# Editing a minibinder against a LytR/AlgR family response regulator

The target is a bacterial LytR/AlgR family response regulator transcription factor.

Target sequence: MFVKDGTRCWFVPLANIEKFSAQGNYTQVHFEQNRPMLSKTLANIELRLPEEAFFRANRSEIVQLSHIIATEFCSSGALVLTLHSGDKVEVSRRQLSKFRQLFSL

Starting binder: GHVYESENSPPPMFVDGKTPFARILVDGVSEEEIAEQIRRNLLANDKTEEEIEEYVDLILMGLRRAKPGVKEFLFFPEPPANQ

The predicted pose of the binder on its target:
Amino acid sequence: MFVKDGTRCWFVPLANIEKFSAQGNYTQVHFEQNRPMLSKTLANIELRLPEEAFFRANRSEIVQLSHIIATEFCSSGALVLTLHSGDKVEVSRRQLSKFRQLFSL
Amino acid sequence: GHVYESENSPPPMFVDGKTPFARILVDGVSEEEIAEQIRRNLLANDKTEEEIEEYVDLILMGLRRAKPGVKEFLFFPEPPANQ
């Protein structure tokens, strides 16, 4: 983290980012113990990420695939991803077929 | 860096209003080449030479402090708390 003109600036190894989550008008970046805010939409961020490494799980979350340590189907039929931090991320019905193609589920 | 040309990836650096956001590829690329790529992207987004050099200096400082073996970075300023 750096400060420029009173503004915090982040320079983050992309591989360390576990997920991006929508938080009101901002996107929260999750890496290690840090949760900085980014003034870009989730859709805008998705366009700039390598498509082979990140997956849009639902309306509010993009996950880094390499940080997924477990998958499970809940009794409701929803697919839930567990990240190495312990965070749980549900895969939306719209995104489920894409996820299954990636992981042969 | 050469990866920003993937079919779904925009250029490594762009400015949306006053908030730069960049994906910076550093694997197999010299500091000088990275600096030139950043300059070209910021100039294409109407940043002044003074603004460009400030961002270049900041990003190079971050690169020099990065752990060895890191292949790419995400650079972004955090908005003010009241934004």
């Amino acid at each position: 983290m750096f400060v420029k003109d009173g503004t915090r600036c982040w320079f983050v190894p992309l591989a360390n980012i576990e997920k991006f989550s929508a938080q009101g008008n901002y996107t929260q970046v999750h890496f290690e113990q840090n949760r900085p805010m980014l003034s870009k939409t989730l859709a805008n961020i998705e366009l700039r990420l390598p498509e082979e490494a990140f997956f849009r799980a639902n309306r509010s979350e993009i996950v880094q695939l390499s940080h997924i340590i477990a998958t499970e189907f809940c009794s409701s039929g929803a697919l839930v991803l567990t990240l190495h931090s312990g965070d749980k991320v549900e895969v939306s019905r719209r995104q489920l077929s894409k996820f299954r193609q990636l992981f042969s589920l | 860096g050469h990866v920003y040309e993937s079919e779904n990836s925009p250029p490594p650096m762009f400015v949306d209003g006053k908030t730069p956001f960049a994906r910076i590829l550093v694997d197999g690329v010299s500091e000088e080449e990275i600096a030139e790529q950043i300059r070209r992207n910021l100039l294409a987004n109407d940043k002044t030479e003074e603004e460009i050099e400030e961002y270049v200096d900041l990003i190079l400082m971050g690169l020099r402090r990065a752990k060895p073996g890191v292949k790419e970075f995400l650079f972004f300023p955090e908005p003010p708390a009241n934004q």

All structures and binding effects described here are computed predictions, not measurements.

## Round 1: Pro12Leu and Val70Asp

Pro12Leu and Val70Asp give a design predicted to bind better than its parent, the starting binder. Loop residue Pro12 grazes target Arg48, whereas Leu12 has no stable contact. Asp70 rests against target Pro13 as valine does, and binder Phe21 loses contact with target Ile45. These contacts do not explain the gain. Both edits carry forward.

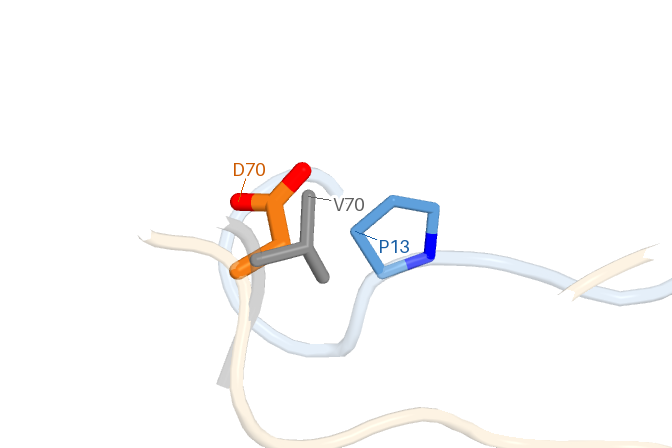
Val70Asp beside target Pro13, with the old side chain gray, the new one orange and target residues blue. In every panel, a dashed line is a polar contact in that particular model; the text follows the consensus of the predictions, so the two can differ.

## Round 2: Glu54Lys

The computed verdict on Glu54Lys is essentially unchanged binding. In the binder's second helix, Glu54 forms a salt bridge with target Lys4 but lies near the like-charged Asp5. Lys54 bridges to Asp5 instead and still touches Lys4, plausibly an even trade. The parent stays.

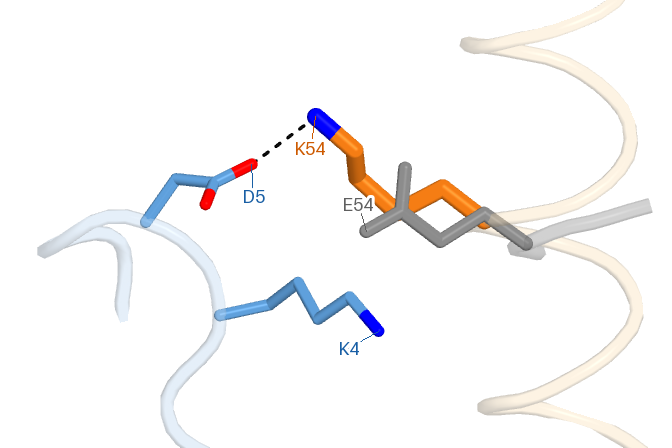
Glu54Lys with target Lys4 and Asp5.

## Round 3: Leu12Arg and Glu78Asn

Against the parent, the Leu12Arg and Glu78Asn variant is predicted to bind far more weakly. It has no reliable pose, so its contacts are unknown. In the parent, Leu12 has no lasting partner, while loop residue Glu78 hydrogen-bonds to target Trp10 and the backbones of Arg8 and Met37. The shorter asparagine may not sustain this network, though either edit could be responsible. Neither is kept.

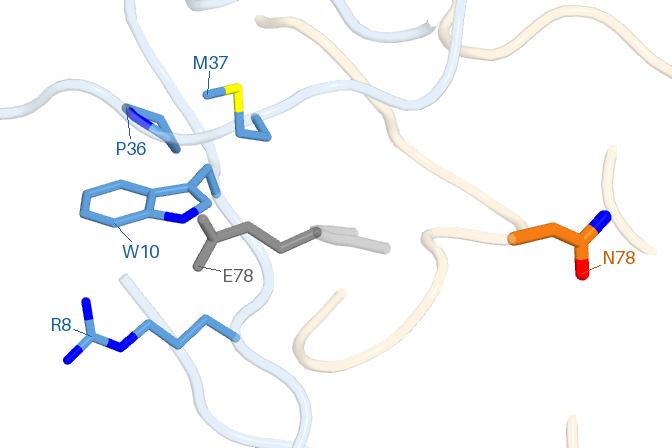
Glu78Asn laid onto the parent's pose, with target Arg8, Trp10, Pro36 and Met37.

## Round 4: Pro77Glu

Predicted affinity increases over the parent following Pro77Glu. In the binder's second strand, Pro77 only brushes the target. Glu77 packs against target Thr7 and Cys9 and hydrogen-bonds to Thr7, while binder Phe21 and Pro79 gain contacts with target Ile45 and Ser39, respectively. The new bond may help, as may freeing a strand from proline's constrained backbone. This becomes the parent.

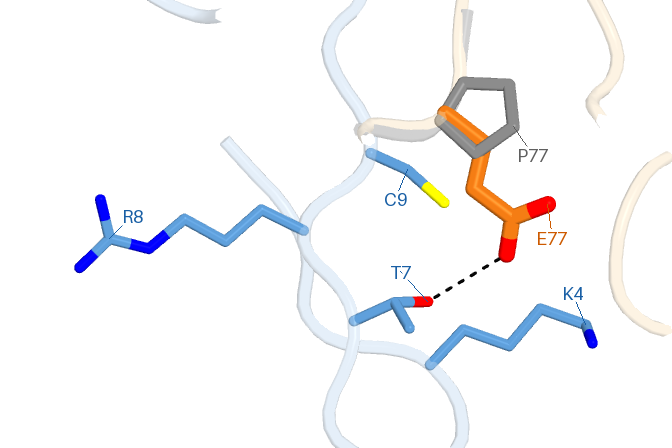
Pro77Glu with target Lys4, Thr7, Arg8 and Cys9.

## Round 5: Phe21Tyr, Tyr55Glu, Asp70Tyr and Phe76Ile

These four edits give what is predicted to be a far poorer binder than the parent, with no dependable placement. In the parent, Phe21 contacts target Leu38, Ile45 and Arg48, Tyr55 meets Lys4, Asp70 meets Pro13, and Phe76 sits among Trp10, Val29, Pro36 and Leu38. Disturbing the two phenylalanines' largely nonpolar packing is a plausible cause, but no edit is isolated. All are dropped.

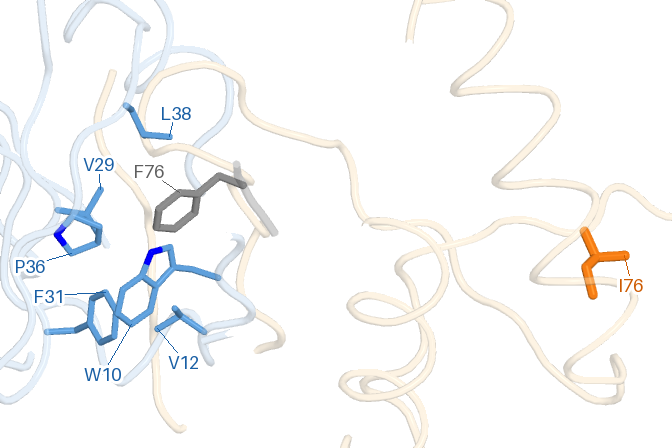
Phe76Ile laid onto the parent's pose, with target Trp10, Val12, Val29, Phe31, Pro36 and Leu38.

## Round 6: Glu54Lys and Arg65Asn

The predicted verdict on Glu54Lys with Arg65Asn is about the same binding. Position 54 again switches its salt bridge from target Lys4 to Asp5. On the same helix, Asn65 gives up arginine's faint contact with target Phe2, apparently at little cost. The parent stays.

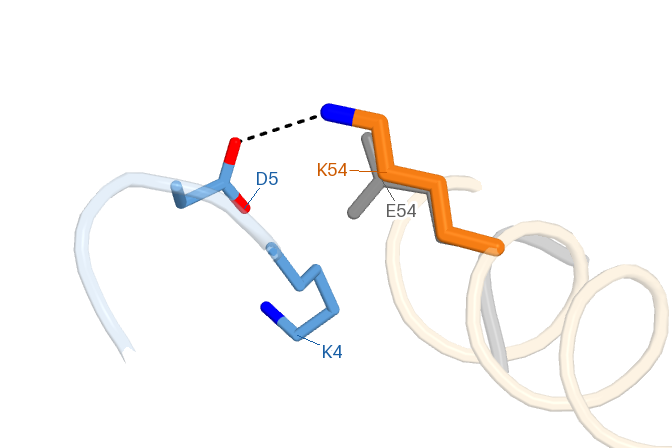
Glu54Lys beside target Lys4 and Asp5.

## Round 7: Glu78Tyr

Compared with the parent, the Glu78Tyr variant is expected to bind more weakly. Tyr78 keeps the backbone bond to target Arg8 and lies against Trp10, Pro36 and Met37, but the hydrogen bonds to Trp10 and the Met37 backbone disappear. Elsewhere, binder Asp16 trades a backbone hydrogen bond for a salt bridge with target Lys40, and binder Pro79 leaves target Ser39. Ring packing seems a poor substitute for glutamate's polar bonds. The edit is dropped.

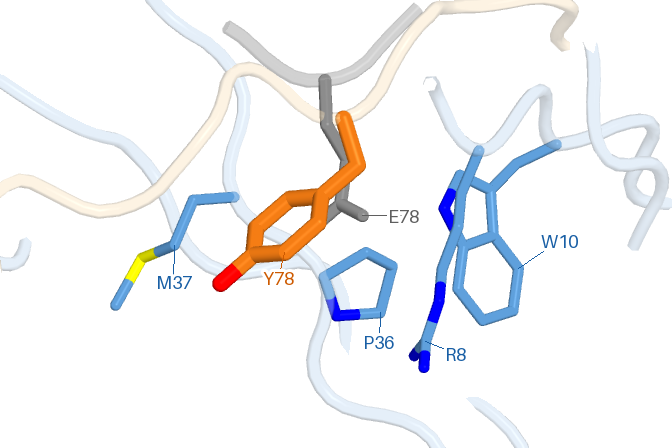
Glu78Tyr with target Arg8, Trp10, Pro36 and Met37.

## Round 8: Leu74Val and Phe76Tyr

Modelled affinity falls far below the parent's following Leu74Val and Phe76Tyr. Both strand positions keep their backbone bonds. However, Leu74 reaches target Leu14, Ile17 and Phe20, while the shorter valine reaches only Ile17. Tyr76 retains phenylalanine's neighbors but brings a hydroxyl into nonpolar surroundings. Binder Phe21 also loses target Ile45. Lost packing or a poorly accommodated hydroxyl could outweigh the salt bridges gained elsewhere. Neither edit is kept.

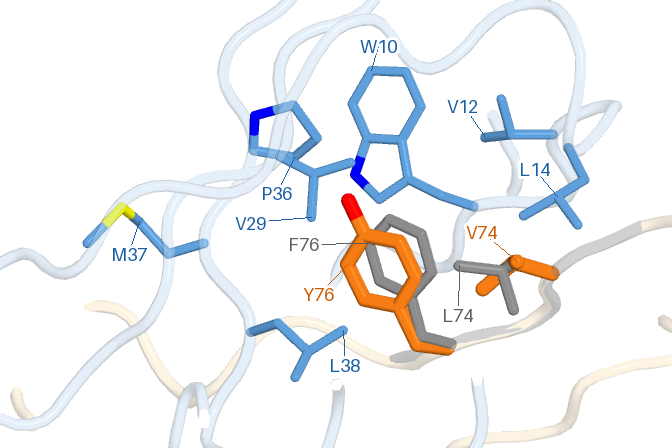
Phe76Tyr and Leu74Val with target Trp10, Val12, Leu14, Val29, Pro36, Met37 and Leu38.

## Round 9: Leu63Lys and Glu77Met

Leu63Lys and Glu77Met are expected to make a poorer binder than the parent. Helix residue Leu63 rests on target Phe11, a contact lysine does not hold. Met77 still touches target Thr7 and Cys9 but lacks the Thr7 hydrogen bond. Among other shifts, binder Phe75 loses target Cys9. Either edit could account for the decline, and both are dropped.

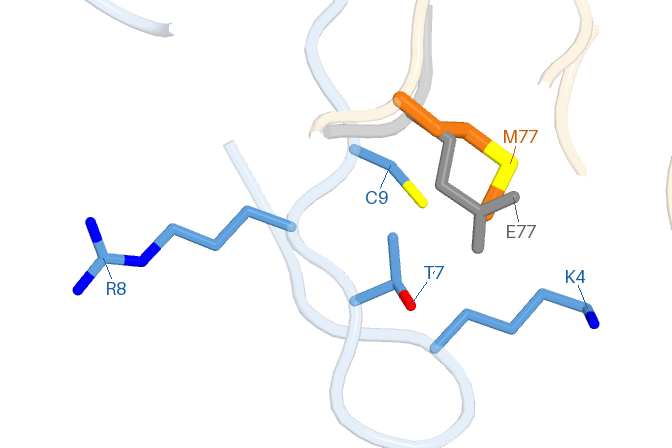
Glu77Met with target Lys4, Thr7, Arg8 and Cys9.

## Round 10: Glu54Lys

The computed verdict on Glu54Lys, now alone on the Glu77 parent, is roughly unchanged binding. The salt bridge moves from target Lys4 to Asp5 as before. Binder Glu78 gains a bridge to target Arg8 and binder Pro79 loses target Ser39, with no evident net benefit. The parent stays.

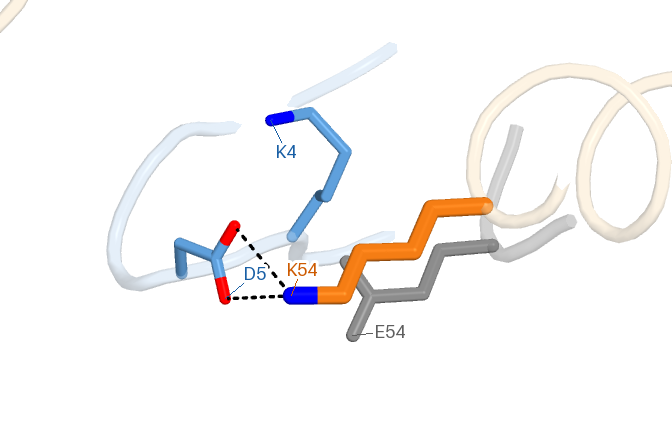
Glu54Lys next to target Lys4 and Asp5.

## Round 11: Val15Tyr, Gly62Phe, Arg65Gln and Glu78Phe

Set against the parent, this variant is predicted to bind far more weakly, and it cannot be placed with confidence. In the parent, Val15 has no stable contact, Gly62 skims target Phe2 and Phe11, and Arg65 skims Phe2. A ring at 62 might crowd that surface, and Phe78 cannot make glutamate's side-chain hydrogen bonds. The effects cannot be separated, and nothing is kept.

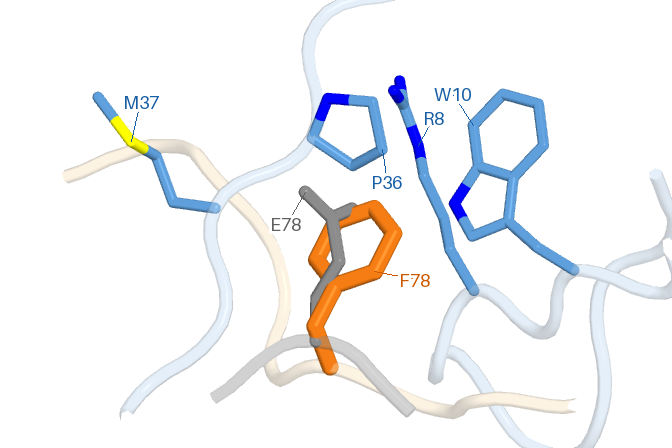
Glu78Phe with target Arg8, Trp10, Pro36 and Met37.

## Round 12: Phe73Met

Predicted affinity decreases relative to the parent following Phe73Met. Both side chains touch target Phe11, Val12 and Pro13 from the second strand, and binder Arg23, Ile24 and Arg65 even gain contacts. The contacts alone do not explain the loss, though a rigid ring may fit here more snugly than flexible methionine. Phe73 stays.

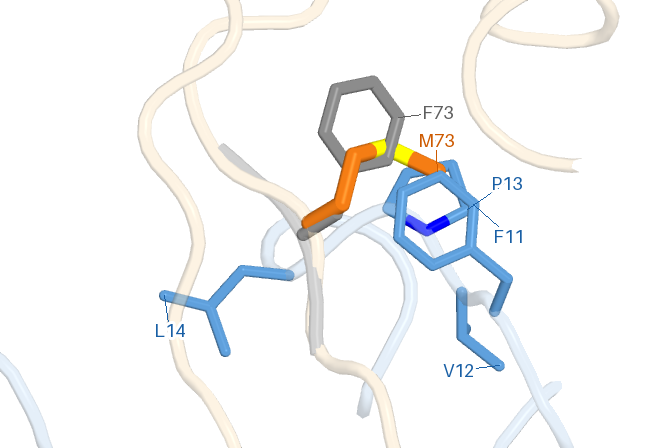
Phe73Met with target Phe11, Val12, Pro13 and Leu14.

## Round 13: Arg23Leu, Leu74Tyr, Phe76Asp and Glu78Arg

With these edits, the binder is predicted to be far poorer than the parent. It adopts a different pose in which positions 74, 76 and 78 lose all stable contact, including backbone pairing with target Val12, Trp10 and Arg8. In the first strand, Leu23 touches target Phe11, replacing arginine's contacts with Pro50 and the Arg48 backbone. A charge at the nonpolar site of Phe76 is one likely contributor. All four edits are dropped.

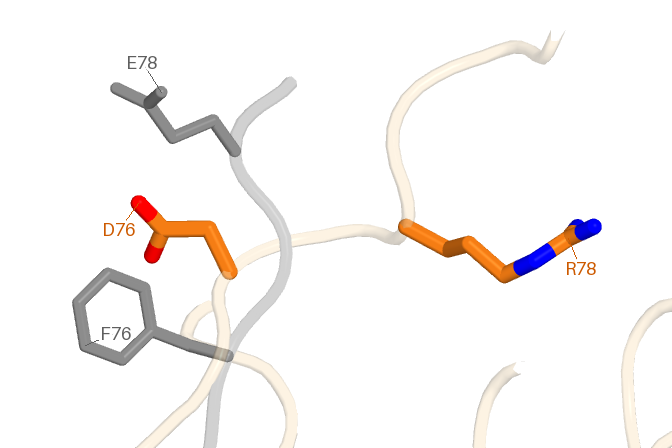
Phe76Asp and Glu78Arg, with the parent laid onto the variant's pose.

## Round 14: Ile59Leu, Leu63Trp, Glu72Val and Pro79His

The modelled verdict on this set is greatly reduced binding, without a trustworthy pose. In the parent, Ile59 and Leu63 rest on target Phe11, Glu72 pairs backbones with target Leu14, and Pro79 meets target Tyr26 and Ser39. Bulky tryptophan might overfill the space by Phe11, but the cause is unresolved. The parent stays.

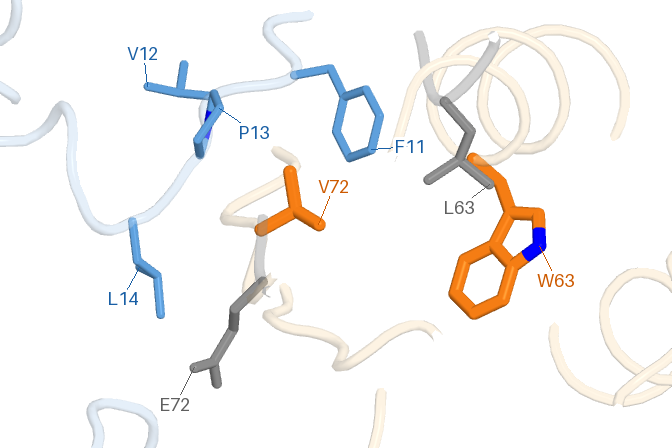
Glu72Val and Leu63Trp with target Phe11, Val12, Pro13 and Leu14.

## Round 15: Ala22Leu, Asp27Glu, Lys47Phe and Glu54Lys

Versus the parent, this variant is predicted to bind more tightly. Strand position 22 and loop positions 27 and 47 have no persistent target contact before or after. Lys54 makes the familiar switch to target Asp5, which is neutral when tried alone. The contacts leave the gain unexplained, and an effect on the binder's own fold is one possibility. All four edits carry forward.

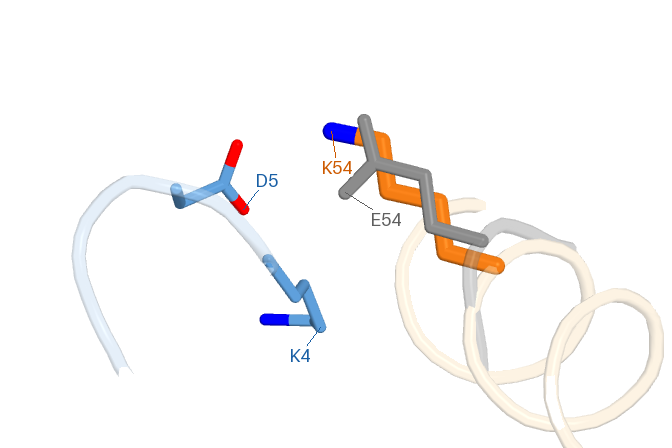
Glu54Lys alongside target Lys4 and Asp5.

## Round 16: Ile59Val, Phe76Asn, Glu78Ala and Pro79Arg

Computed affinity drops steeply from the parent's following these edits, and no reliable pose emerges. Asn76 probably cannot replace phenylalanine among target Trp10, Val29, Pro36 and Leu38, and Ala78 has no side-chain group for hydrogen bonding. Ile59's contact with target Phe11 and Pro79's with target Tyr26 and Ser39 may also suffer. None is kept.

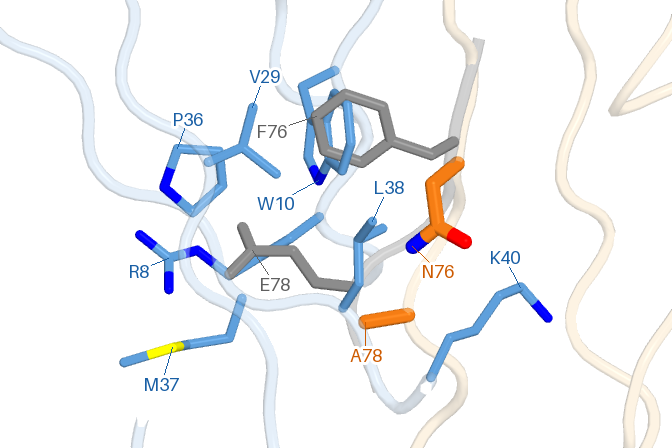
Phe76Asn and Glu78Ala with target Arg8, Trp10, Val29, Pro36, Met37, Leu38 and Lys40.

## Round 17: Thr19Asp and Asn41Gln

Thr19Asp and Asn41Gln are predicted to yield a poorer binder than the parent. Loop residue 19 keeps its backbone bond to target Lys40 and exchanges another hydrogen bond to it for a salt bridge. Helix position 41 has no stable contact either way. Binder Glu77 loses its bond to target Thr7 and binder Pro79 leaves target Ser39, which may outweigh the new charge pair. Both edits are dropped.

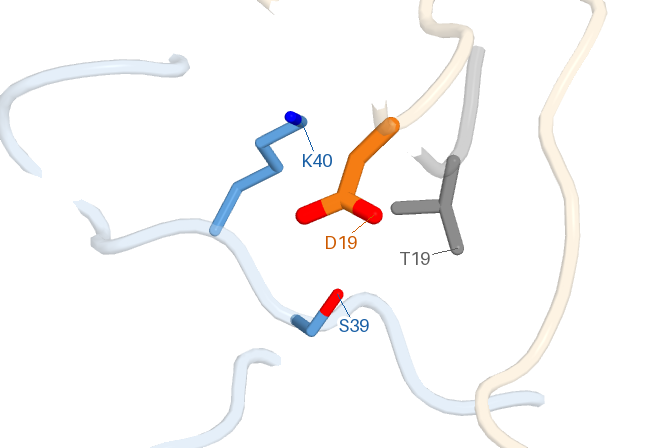
Thr19Asp with target Ser39 and Lys40.

## Round 18: Thr19Asp and Glu50Lys

The predicted verdict on Thr19Asp with Glu50Lys is reduced binding. Asp19 now hydrogen-bonds to target Ser39 and keeps only the backbone bond to Lys40, while binder Pro79 again loses Ser39. Neither residue at helix position 50 holds a target contact. Two declines cast suspicion on Asp19, although it is never tried alone. The parent stays.

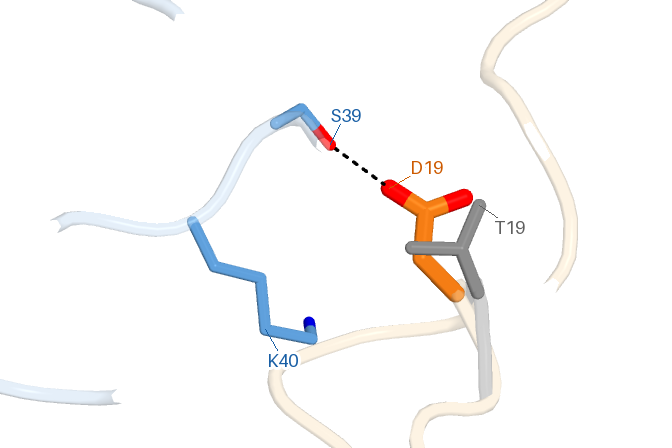
Thr19Asp beside target Ser39 and Lys40.

## The resulting design and what the target favors

The best design comes from round 15 and is predicted to bind far better than the start. It carries Pro12Leu, Ala22Leu, Asp27Glu, Lys47Phe, Glu54Lys, Val70Asp and Pro77Glu.

Final binder: GHVYESENSPPLMFVDGKTPFLRILVEGVSEEEIAEQIRRNLLANDFTEEEIEKYVDLILMGLRRAKPGDKEFLFFEEPPANQ

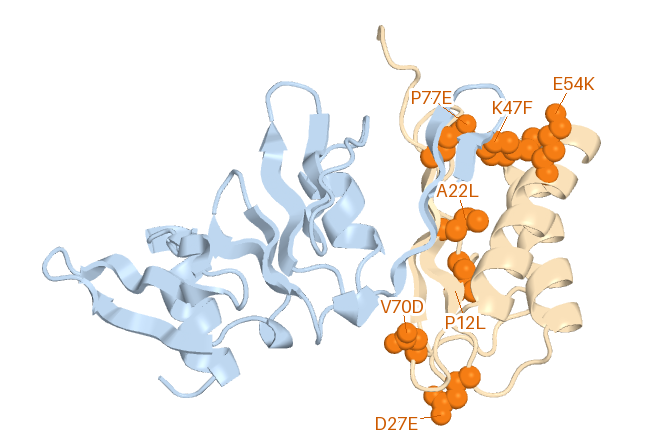
The final complex, with the target pale blue, the binder pale orange and side chains that differ from the start as orange spheres.

The predictions favor a binder whose residues 72, 74, 76 and 78 pair backbones with target Leu14, Val12, Trp10 and Arg8. Single edits support phenylalanine over methionine at 73, and hydrogen-bonding glutamates over proline at 77 and tyrosine at 78. Combined edits suggest, less firmly, keeping nonpolar Leu74, Phe76 and Phe21 on the target's hydrophobic surface, aliphatic Ile59 and Leu63 against target Phe11, and threonine at 19 beside target Lys40.

Binder position 54 accepts either charge, probably because the target offers both nearby. The predictions disfavor variants that shrink the nonpolar anchors or make them polar, and those that give up the hydrogen bonds at 77 and 78, even when new salt bridges appear elsewhere.